# A Minibinder for an Aquirufa SRPBCC Protein: Residue Changes and Their Predicted Effects

The target is a ligand-binding SRPBCC domain-containing protein from Aquirufa, and the binder is a minibinder of 77 residues. Every structure here is computed, and so is every verdict on whether a mutation helps, harms or leaves binding alone; nothing has been measured.

Target sequence: MPSFRVKTKIKAPILHIWSLFDQNLLARLSPPFPPIKINRFDGCRRGDLVQLEIKLGFTRLIWDSEITDDFESENKIYFIDEGRRIPLGITFWKHQHILEKIDSRETWIIDHINYSTRSKFLDILLYPLLWGMIIYRKPLYQSILSLP

Starting binder sequence: DDDDDDDDEKVKKLLKEFQKRVKKLMKKNKKNKKKYRLLKLLYATLKFVAALAKAGANISVEDVKDIFYTVIDYISK

Backbone model:
């Protein structure tokens, strides 16, 4: 099962960042292509549902996920989204969204993704696309969430 | 910091090194069509990462190492 972790250091306190984890942030993290429409976003708590519509011009793909867990403490906050209906031949999708306090001024955002498909070929074919989508978020996280 | 400029050059150098290593593995595995195809995908992945880095994506040395070793290990299983 392929997996990857992407860590981004943010110059802001953990609770400041957490207060901004909402639909607006999700929209601002979207790449210029493919266009992504947020059809549903309940929130980041266990039981919340999220539906994205990915527009490829010639077709539209639906990405359904559910928040299956969330946790909040002084030093660590996370929530986990898991795929319920995922396109591109993905048979399993788990995305851990993790905030880890470094100190009172800085926080790690960690995106830890596990996914699988039916074949090793498709697993590797999708890897750069999925990884690149997360890497694209790094400068956006920093510009949107950092305090002066 | 000093590390920011050095990190960009380190990333470019590492991507070139990993591309060379994948090319060598492709040559060694010409007879194994399945493994050769997977190595070709890894090579394409590294070129994609290099294009993202050139376009200004914030890619670290750790990111490059993680993608290379994760995929190479997966191909080897």
């Amino acid at each position: 099962m392929p997996s990857f972790r992407v860590k981004t250091k943010i110059k802001a306190p953990i609770l400041h960042i957490w207060s901004l984890f909402d639909q607006n942030l999700l929209a601002r993290l979207s790449p210029p292509f493919p266009p992504i429409k947020i059809n549903r976003f309940d929130g980041c708590r266990r039981g919340d549902l999220v539906q994205l519509e990915i527009k490829l011009g010639f077709t539209r793909l639906i990405w359904d996920s559910e928040i299956t867990d969330d946790f909040e403490s002084e030093n660590k906050i996370y929530f986990i989204d898991e795929g319920r209906r995922i396109p591109l031949g993905i048979t399993f999708w788990k995305h851990q969204h993790i905030l880890e306090k470094i100190d009172s001024r800085e926080t790690w955002i960690i995106d830890h993704i596990n996914y699988s498909t039916r074949s090793k070929f498709l697993d590797i074919l999708l890897y750069p696309l999925l990884w690149g989508m997360i890497i694209y978020r790094k400068p956006l996280y920093q510009s949107i969430l950092s305090l002066p | 910091d000093d590390d920011d400029d050095d990190d960009d050059e380190k990333v470019k150098k590492l991507l070139k090194e990993f591309q060379k290593r994948v090319k060598k593995l492709m040559k060694k595995n010409k007879k194994n069509k399945k493994k050769y195809r997977l190595l070709k995908l890894l090579y394409a992945t590294l070129k994609f990462v290099a294009a993202l880095a050139k376009a200004g994506a914030n890619i670290s040395v750790e990111d490059v190492k993680d993608i290379f070793y994760t995929v190479i290990d997966y191909i080897s299983k």

The starting design lays two helices, its third and fourth, against a largely greasy helical surface of the target. From the third helix, Leu38 and Leu41 cover target Phe121 and Ile124, with Leu41 also reaching Leu125. Further along, Thr45 and Phe48 rest on target Pro128, and Val49 meets target Trp131. A loop then brings Ile59 to the same tryptophan. On the fourth helix, Ile67 sits against target Tyr127 and Trp131, Val71 against Ile124 and Tyr127, and Tyr74 near Lys120 and Asp123. Asp63 adds a charged contact, a salt bridge with target Lys138. In each round, one mutation is made to the template, the best design so far, which at first is this one.

1. Would p.Ile67Leu be a gain or a loss for binding to the target? A gain, by prediction, and a plain one, so leucine enters the template. Residue 67 is on the binder's fourth helix, facing target Tyr127 and Trp131. Both the old isoleucine and the new leucine pack against that aromatic pair. The two side chains are equally greasy and differ only in shape, so leucine's shape probably suits the site a little better. Binder Asn58, in the loop, also comes to rest on target Lys138.

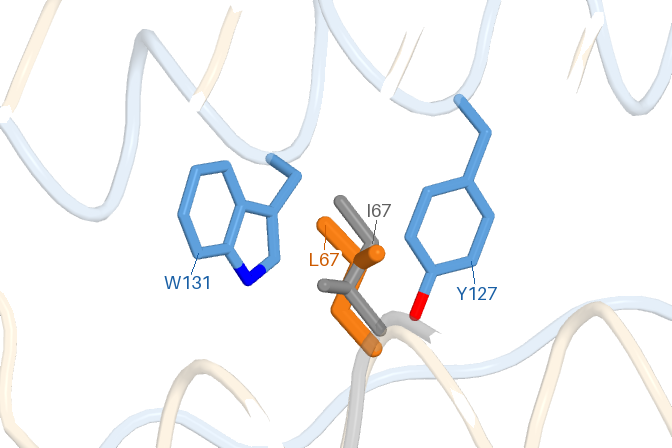
Close-up of p.Ile67Leu beside target Tyr127 and Trp131, with the old side chain in gray, the new one in orange and the target's residues in blue. Only one of the repeated predictions is pictured each time, with dashes for its possible hydrogen bonds; some don't hold up in repeat predictions, and the text doesn't count them.

2. Does the p.Leu67Phe variant represent an improvement in predicted binding to the target? No, a regression, and the template keeps Leu67. The leucine being replaced packs on target Tyr127 and Trp131. With phenylalanine there, the prediction no longer settles on a dependable arrangement, so its contacts can't be read. Phenylalanine is also greasy, but it is larger and flat, and its size may be what this spot accommodates poorly.

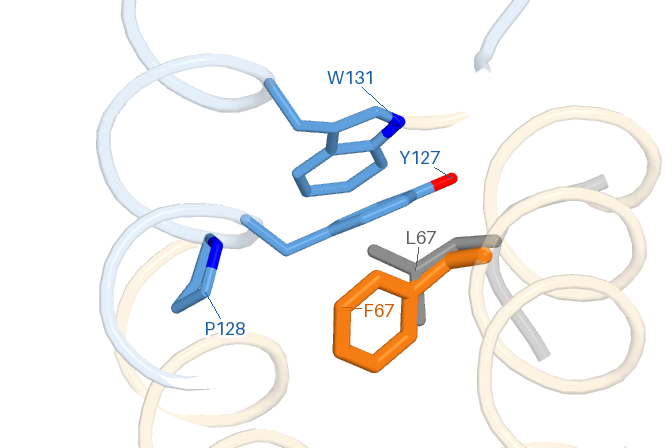
Close-up of p.Leu67Phe with target Tyr127, Pro128 and Trp131.

3. Say we engineered p.Val49Arg into the binder. Gain, loss, or no real change in predicted binding? Loss, and a large one; Val49 stays. This residue is on the third helix, where valine lies against target Trp131. The arginine version gives no trustworthy placement at the interface. A likely reason is that a long, charged side chain replaces a small greasy one in a greasy setting.

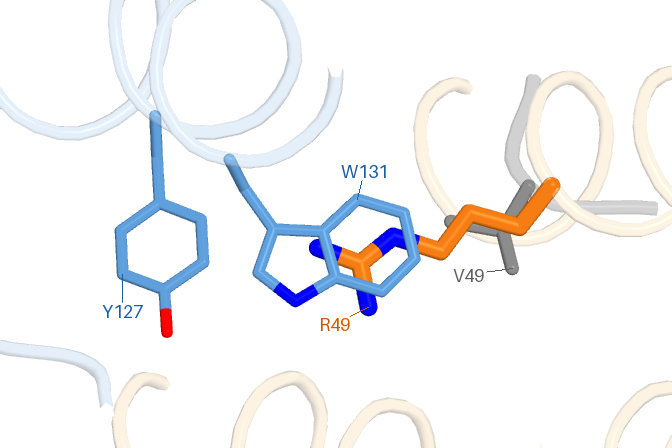
Close-up of p.Val49Arg, the variant laid onto the earlier design's pose, with target Tyr127 and Trp131.

4. Would p.Asp8Arg be a gain or a loss for binding to the target? Neither one, according to the prediction, so the template is unchanged. Residue 8 is on the binder's second helix and has no lasting contact with the target, either as aspartate or as arginine. Reversing the charge here therefore has little to act on directly. The variant does lose a hydrogen bond from the backbone of binder Asn58 to target Lys138, yet the overall verdict hardly moves.

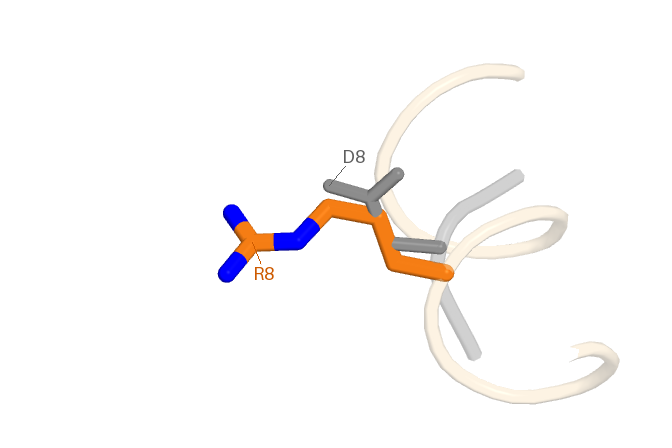
Close-up of p.Asp8Arg, with no target residue close enough to be drawn.

5. Does the p.Phe48Ile variant represent an improvement in predicted binding to the target? No, a regression, and Phe48 remains in the template. On the third helix, the phenylalanine covers target Pro128. The isoleucine that takes its place keeps no steady contact with the target at all. Both are greasy, so polarity is not the issue; the smaller side chain presumably fails to fill the space that the aromatic ring occupied.

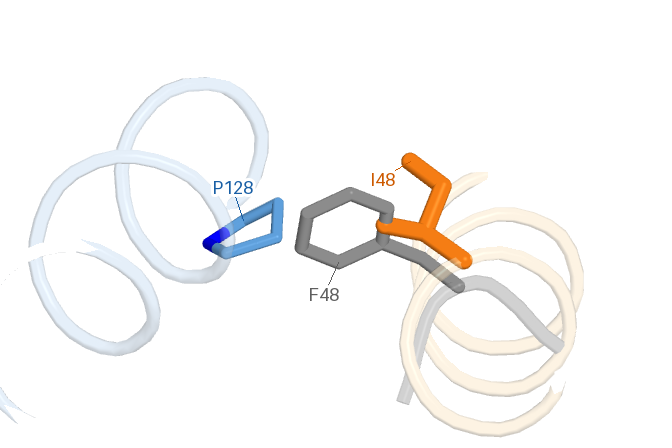
Close-up of p.Phe48Ile with target Pro128.

6. Say we engineered p.Leu42Met into the binder. Gain, loss, or no real change in predicted binding? No real change, and the template stands. Leu42 is also on the third helix, but it only grazes target Ile124, and methionine loses even that slight touch. Swapping one greasy side chain for another at the margin of the contact seems to cost nothing noticeable.

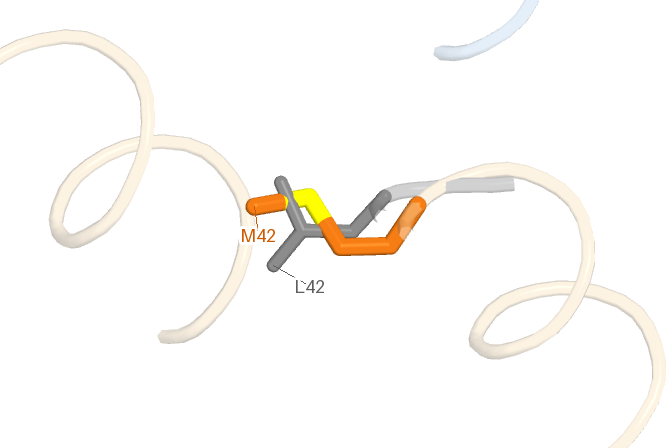
Close-up of p.Leu42Met, with no target residue close enough to be drawn.

7. Would p.Asp5Glu be a gain or a loss for binding to the target? Neither one, as far as the prediction can tell, and Asp5 is kept. The residue belongs to the acidic stretch at the start of the binder, in its first helix, and it has no steady contact with the target before or after. Glutamate carries the same negative charge on a slightly longer side chain, so the mutation is mild as well as remote.

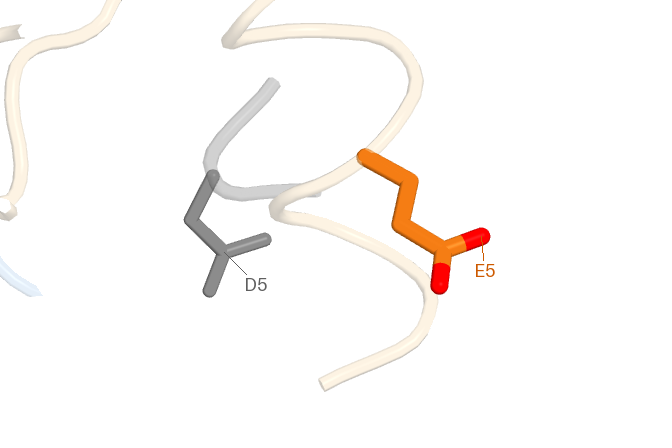
Close-up of p.Asp5Glu, the old binder laid onto the new pose, with no target residue close enough to be drawn.

8. Does the p.Asp1Ser variant represent an improvement in predicted binding to the target? No; binding is expected to be neither better nor worse, and the template does not change. Asp1 is the very first residue, in a loose stretch with no steady contact to the target. Serine removes its side chain's negative charge but touches nothing either. Without a partner nearby, that lost charge appears to matter little.

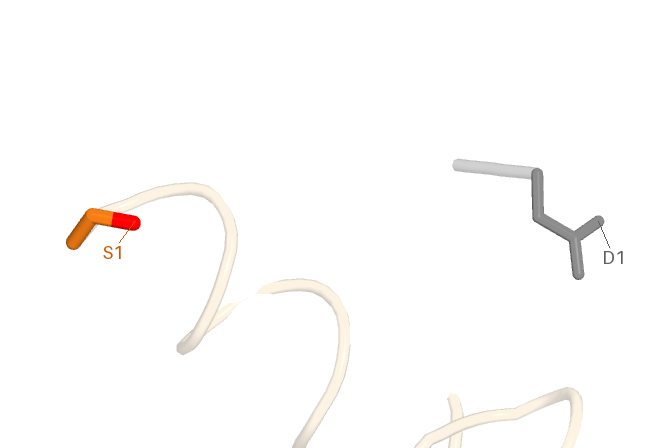
Close-up of p.Asp1Ser, the old binder laid onto the new pose, with no target residue close enough to be drawn.

9. Say we engineered p.Ile59Trp into the binder. Gain, loss, or no real change in predicted binding? Loss, a large one, so Ile59 stays. This loop residue leads into the fourth helix, and in the template it packs on target Trp131 and Ile135. For the tryptophan variant, no reliable arrangement emerges. Tryptophan is much bulkier than isoleucine, and the likeliest explanation is that the site lacks room for it.

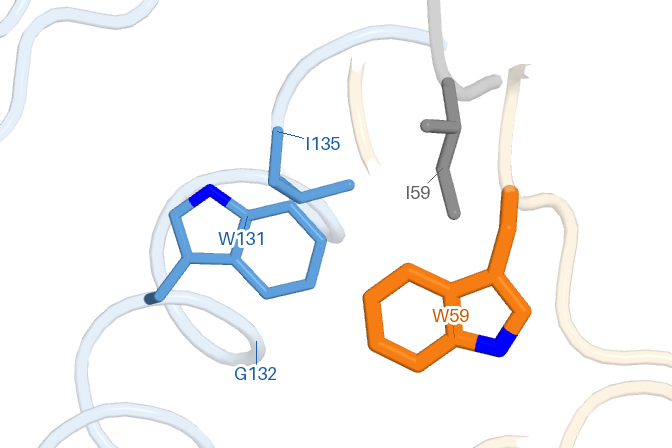
Close-up of p.Ile59Trp with target Trp131, Gly132 and Ile135.

10. Would p.Leu41Phe be a gain or a loss for binding to the target? A loss, predicted to be large, and Leu41 is retained. In the middle of the third helix, this leucine touches target Phe121, Ile124 and Leu125 at once. With phenylalanine the predicted interface becomes too uncertain to interpret. The ring is greasy enough for such neighbors, so its larger size and different shape are the more probable trouble.

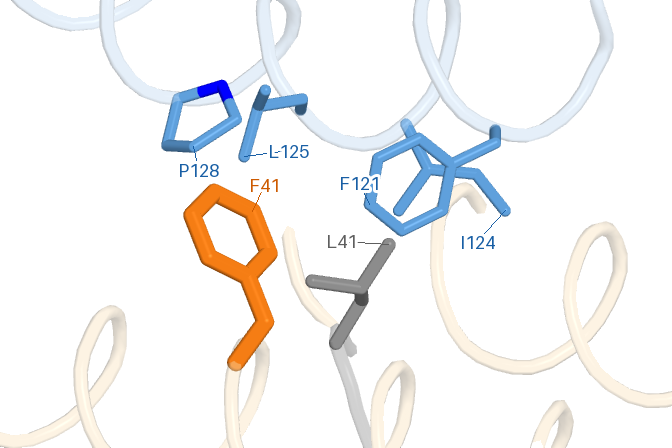
Close-up of p.Leu41Phe with target Phe121, Ile124, Leu125 and Pro128.

11. Does the p.Leu41Met variant represent an improvement in predicted binding to the target? No, a regression, again a large one, and the template still carries Leu41. Methionine is close to leucine in size and is also greasy, but it is unbranched and more flexible. Facing the same three target residues, Phe121, Ile124 and Leu125, it too leaves the binder without a dependable placement. Greasiness alone does not seem to satisfy this position; shape probably counts as well.

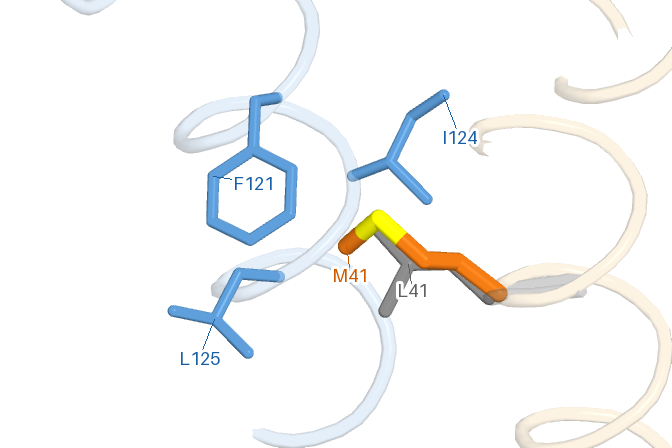
Close-up of p.Leu41Met with target Phe121, Ile124 and Leu125.

12. Say we engineered p.Leu41Val into the binder. Gain, loss, or no real change in predicted binding? Loss, a plain one, though less severe than with phenylalanine or methionine. Leu41 stays. Valine is greasy and branched but smaller than leucine, so it may fill less of the space beside target Phe121, Ile124 and Leu125. The predicted arrangement is once more too unsure to show which contacts survive.

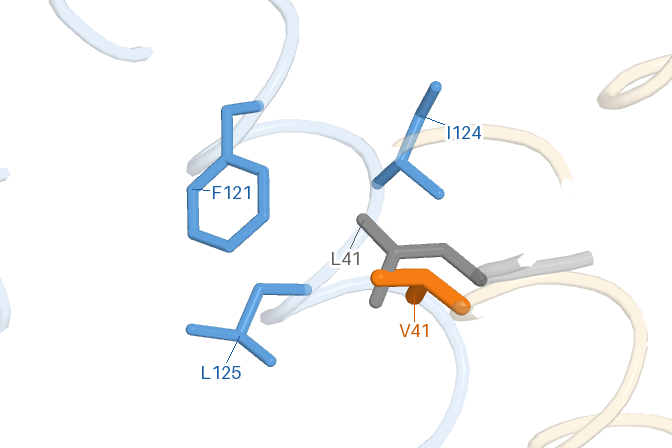
Close-up of p.Leu41Val with target Phe121, Ile124 and Leu125.

13. Would p.Glu62Ala be a gain or a loss for binding to the target? A loss, by prediction, and Glu62 is kept. At the start of the fourth helix, the glutamate comes only just within reach of target Lys7, on a strand. Alanine has no steady contact. Removing a negative charge near a positive lysine could forfeit some attraction, but so faint a contact is thin evidence, and it doesn't fully explain the result.

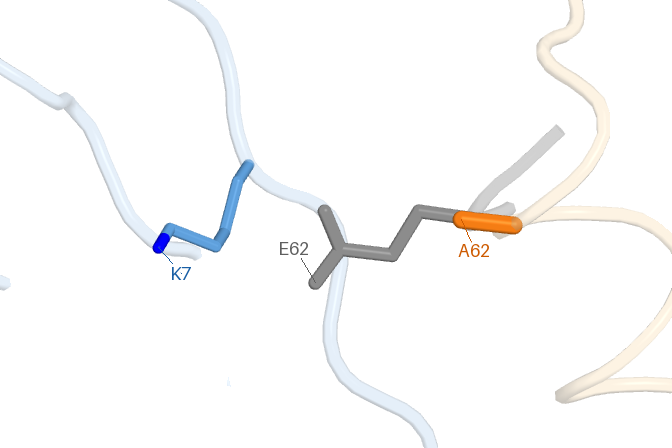
Close-up of p.Glu62Ala with target Lys7.

14. Does the p.Asp63Tyr variant represent an improvement in predicted binding to the target? No, a regression, and a large one, so Asp63 remains. The aspartate, next to Glu62 on the fourth helix, forms a salt bridge with target Lys138 and also packs on target Ile135. Tyrosine is uncharged and cannot make that salt bridge, which is a likely part of the cost. It is also far bulkier, and the variant's placement is not reliable enough to separate the two effects.

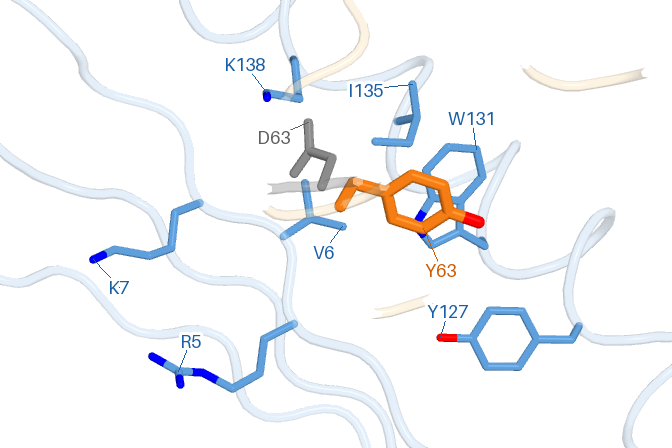
Close-up of p.Asp63Tyr, the variant laid onto the earlier design's pose, with target residues including Lys7, Trp131, Ile135 and Lys138.

15. Say we engineered p.Leu38Ile into the binder. Gain, loss, or no real change in predicted binding? Gain, and a large one, so isoleucine joins Leu67 in the template. Residue 38 is near the start of the third helix. Its leucine touches target Lys120, Phe121 and Ile124; the isoleucine touches Phe121, Ile124 and Leu125, exchanging a lysine for another greasy neighbor. The whole binder also shifts. Lys34 now reaches Phe121, Thr45 reaches Trp131, and Phe48 moves from Pro128 to Tyr136, while Leu41 gives up Phe121 and Ile124. The benefit probably comes from this resettling as much as from residue 38 itself, and the contacts don't separate the two.

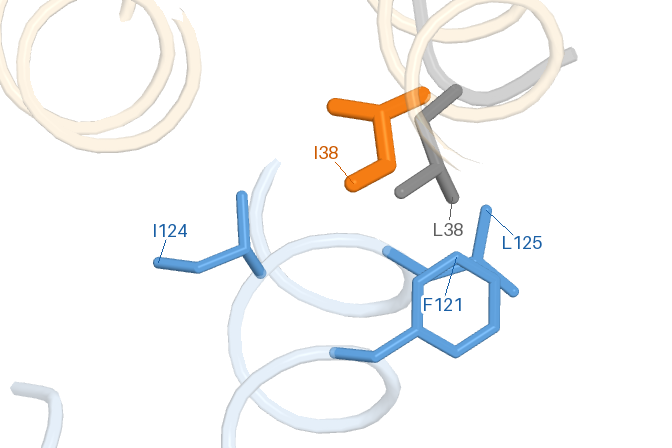
Close-up of p.Leu38Ile, the old binder laid onto the new pose, with target Phe121, Ile124 and Leu125.

16. Would p.Val49Ala be a gain or a loss for binding to the target? A gain, a plain one in the prediction, and Ala49 enters the template. Valine packs on target Trp131, and the smaller alanine still does. Around it, Phe48 gains contact with target Gly132, while Leu52 and Ile59 both gain contact with Ile135. A plausible reading is that the smaller side chain lets its neighbors settle closer to the target.

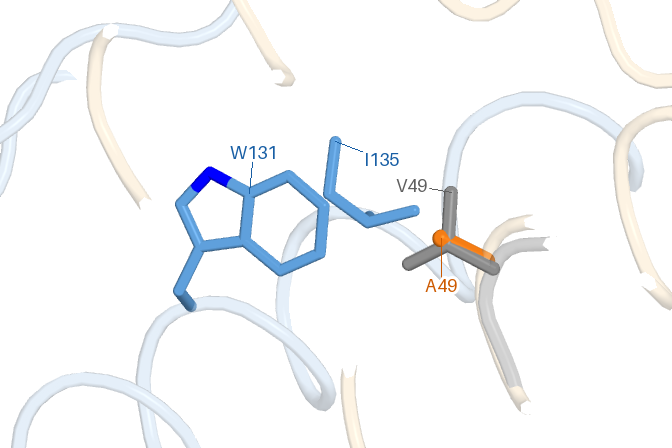
Close-up of p.Val49Ala with target Trp131 and Ile135.

17. Does the p.Leu67Phe variant, now tried in the shifted template, represent an improvement in predicted binding to the target? No, a regression, and this time a large one; Leu67 stays. Here the arrangement can be read, and phenylalanine touches the same target residues as leucine: Tyr127, Pro128 and Trp131. The differences lie nearby. Leu52 loses Tyr136, and Asp63 loses its backbone hydrogen bond to Trp131 and its packing on Ile135, though its side chain gains a hydrogen bond to the backbone of Lys7. The larger ring may be disturbing its surroundings, but the contacts don't fully account for so large a drop.

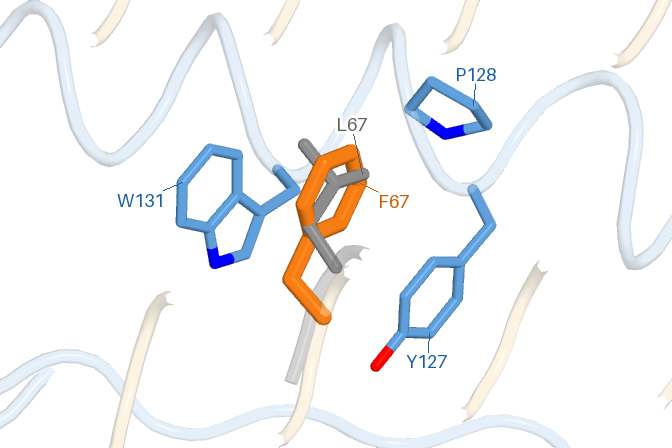
Close-up of p.Leu67Phe in the later template with target Tyr127, Pro128 and Trp131.

The best design overall is therefore the starting binder with p.Ile67Leu, p.Leu38Ile and p.Val49Ala, and it is predicted to bind far better than the start.

Final binder sequence: DDDDDDDDEKVKKLLKEFQKRVKKLMKKNKKNKKKYRILKLLYATLKFAAALAKAGANISVEDVKDLFYTVIDYISK

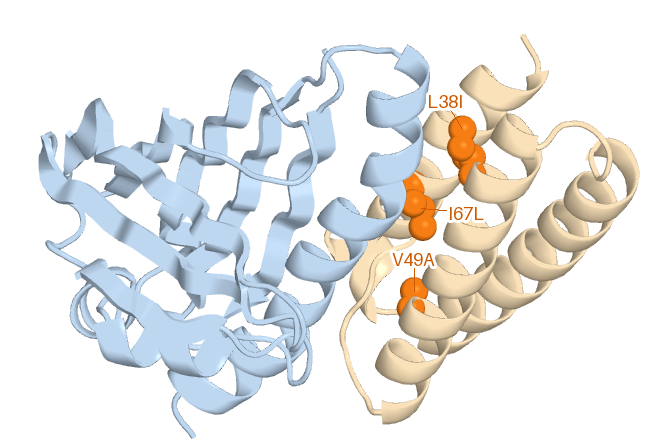
The whole final complex, with the target in pale blue, the binder in pale orange and the side chains that differ from the start as orange spheres.

What does this target want from a binder? The predictions favor two helices that present fitted, greasy side chains to the target's helical surface from Phe121 to Tyr136. On the third helix, position 38 favors isoleucine over leucine, next to Phe121, Ile124 and Leu125. Position 41 favors leucine over phenylalanine, methionine and valine, though all three were tried before the binder shifted. Position 48 favors a broad aromatic over isoleucine, also judged before the shift. Position 49, against Trp131, favors something small and greasy: alanine does better than valine, and arginine fares very badly.

In the loop, isoleucine at 59 is preferred to bulky tryptophan. On the fourth helix, position 67 favors leucine, with phenylalanine losing in both settings. Position 63 favors aspartate, which can pair with target Lys138, and a negative charge at 62 seems worth keeping near Lys7, though that evidence is weaker. The things to avoid are oversized side chains in these close-fitting spots and a charge facing Trp131 at position 49. The mutations tried at positions 1, 5, 8 and 42, which have little or no contact with the target, make no real difference in the predictions, so the effort is better spent where the two surfaces meet.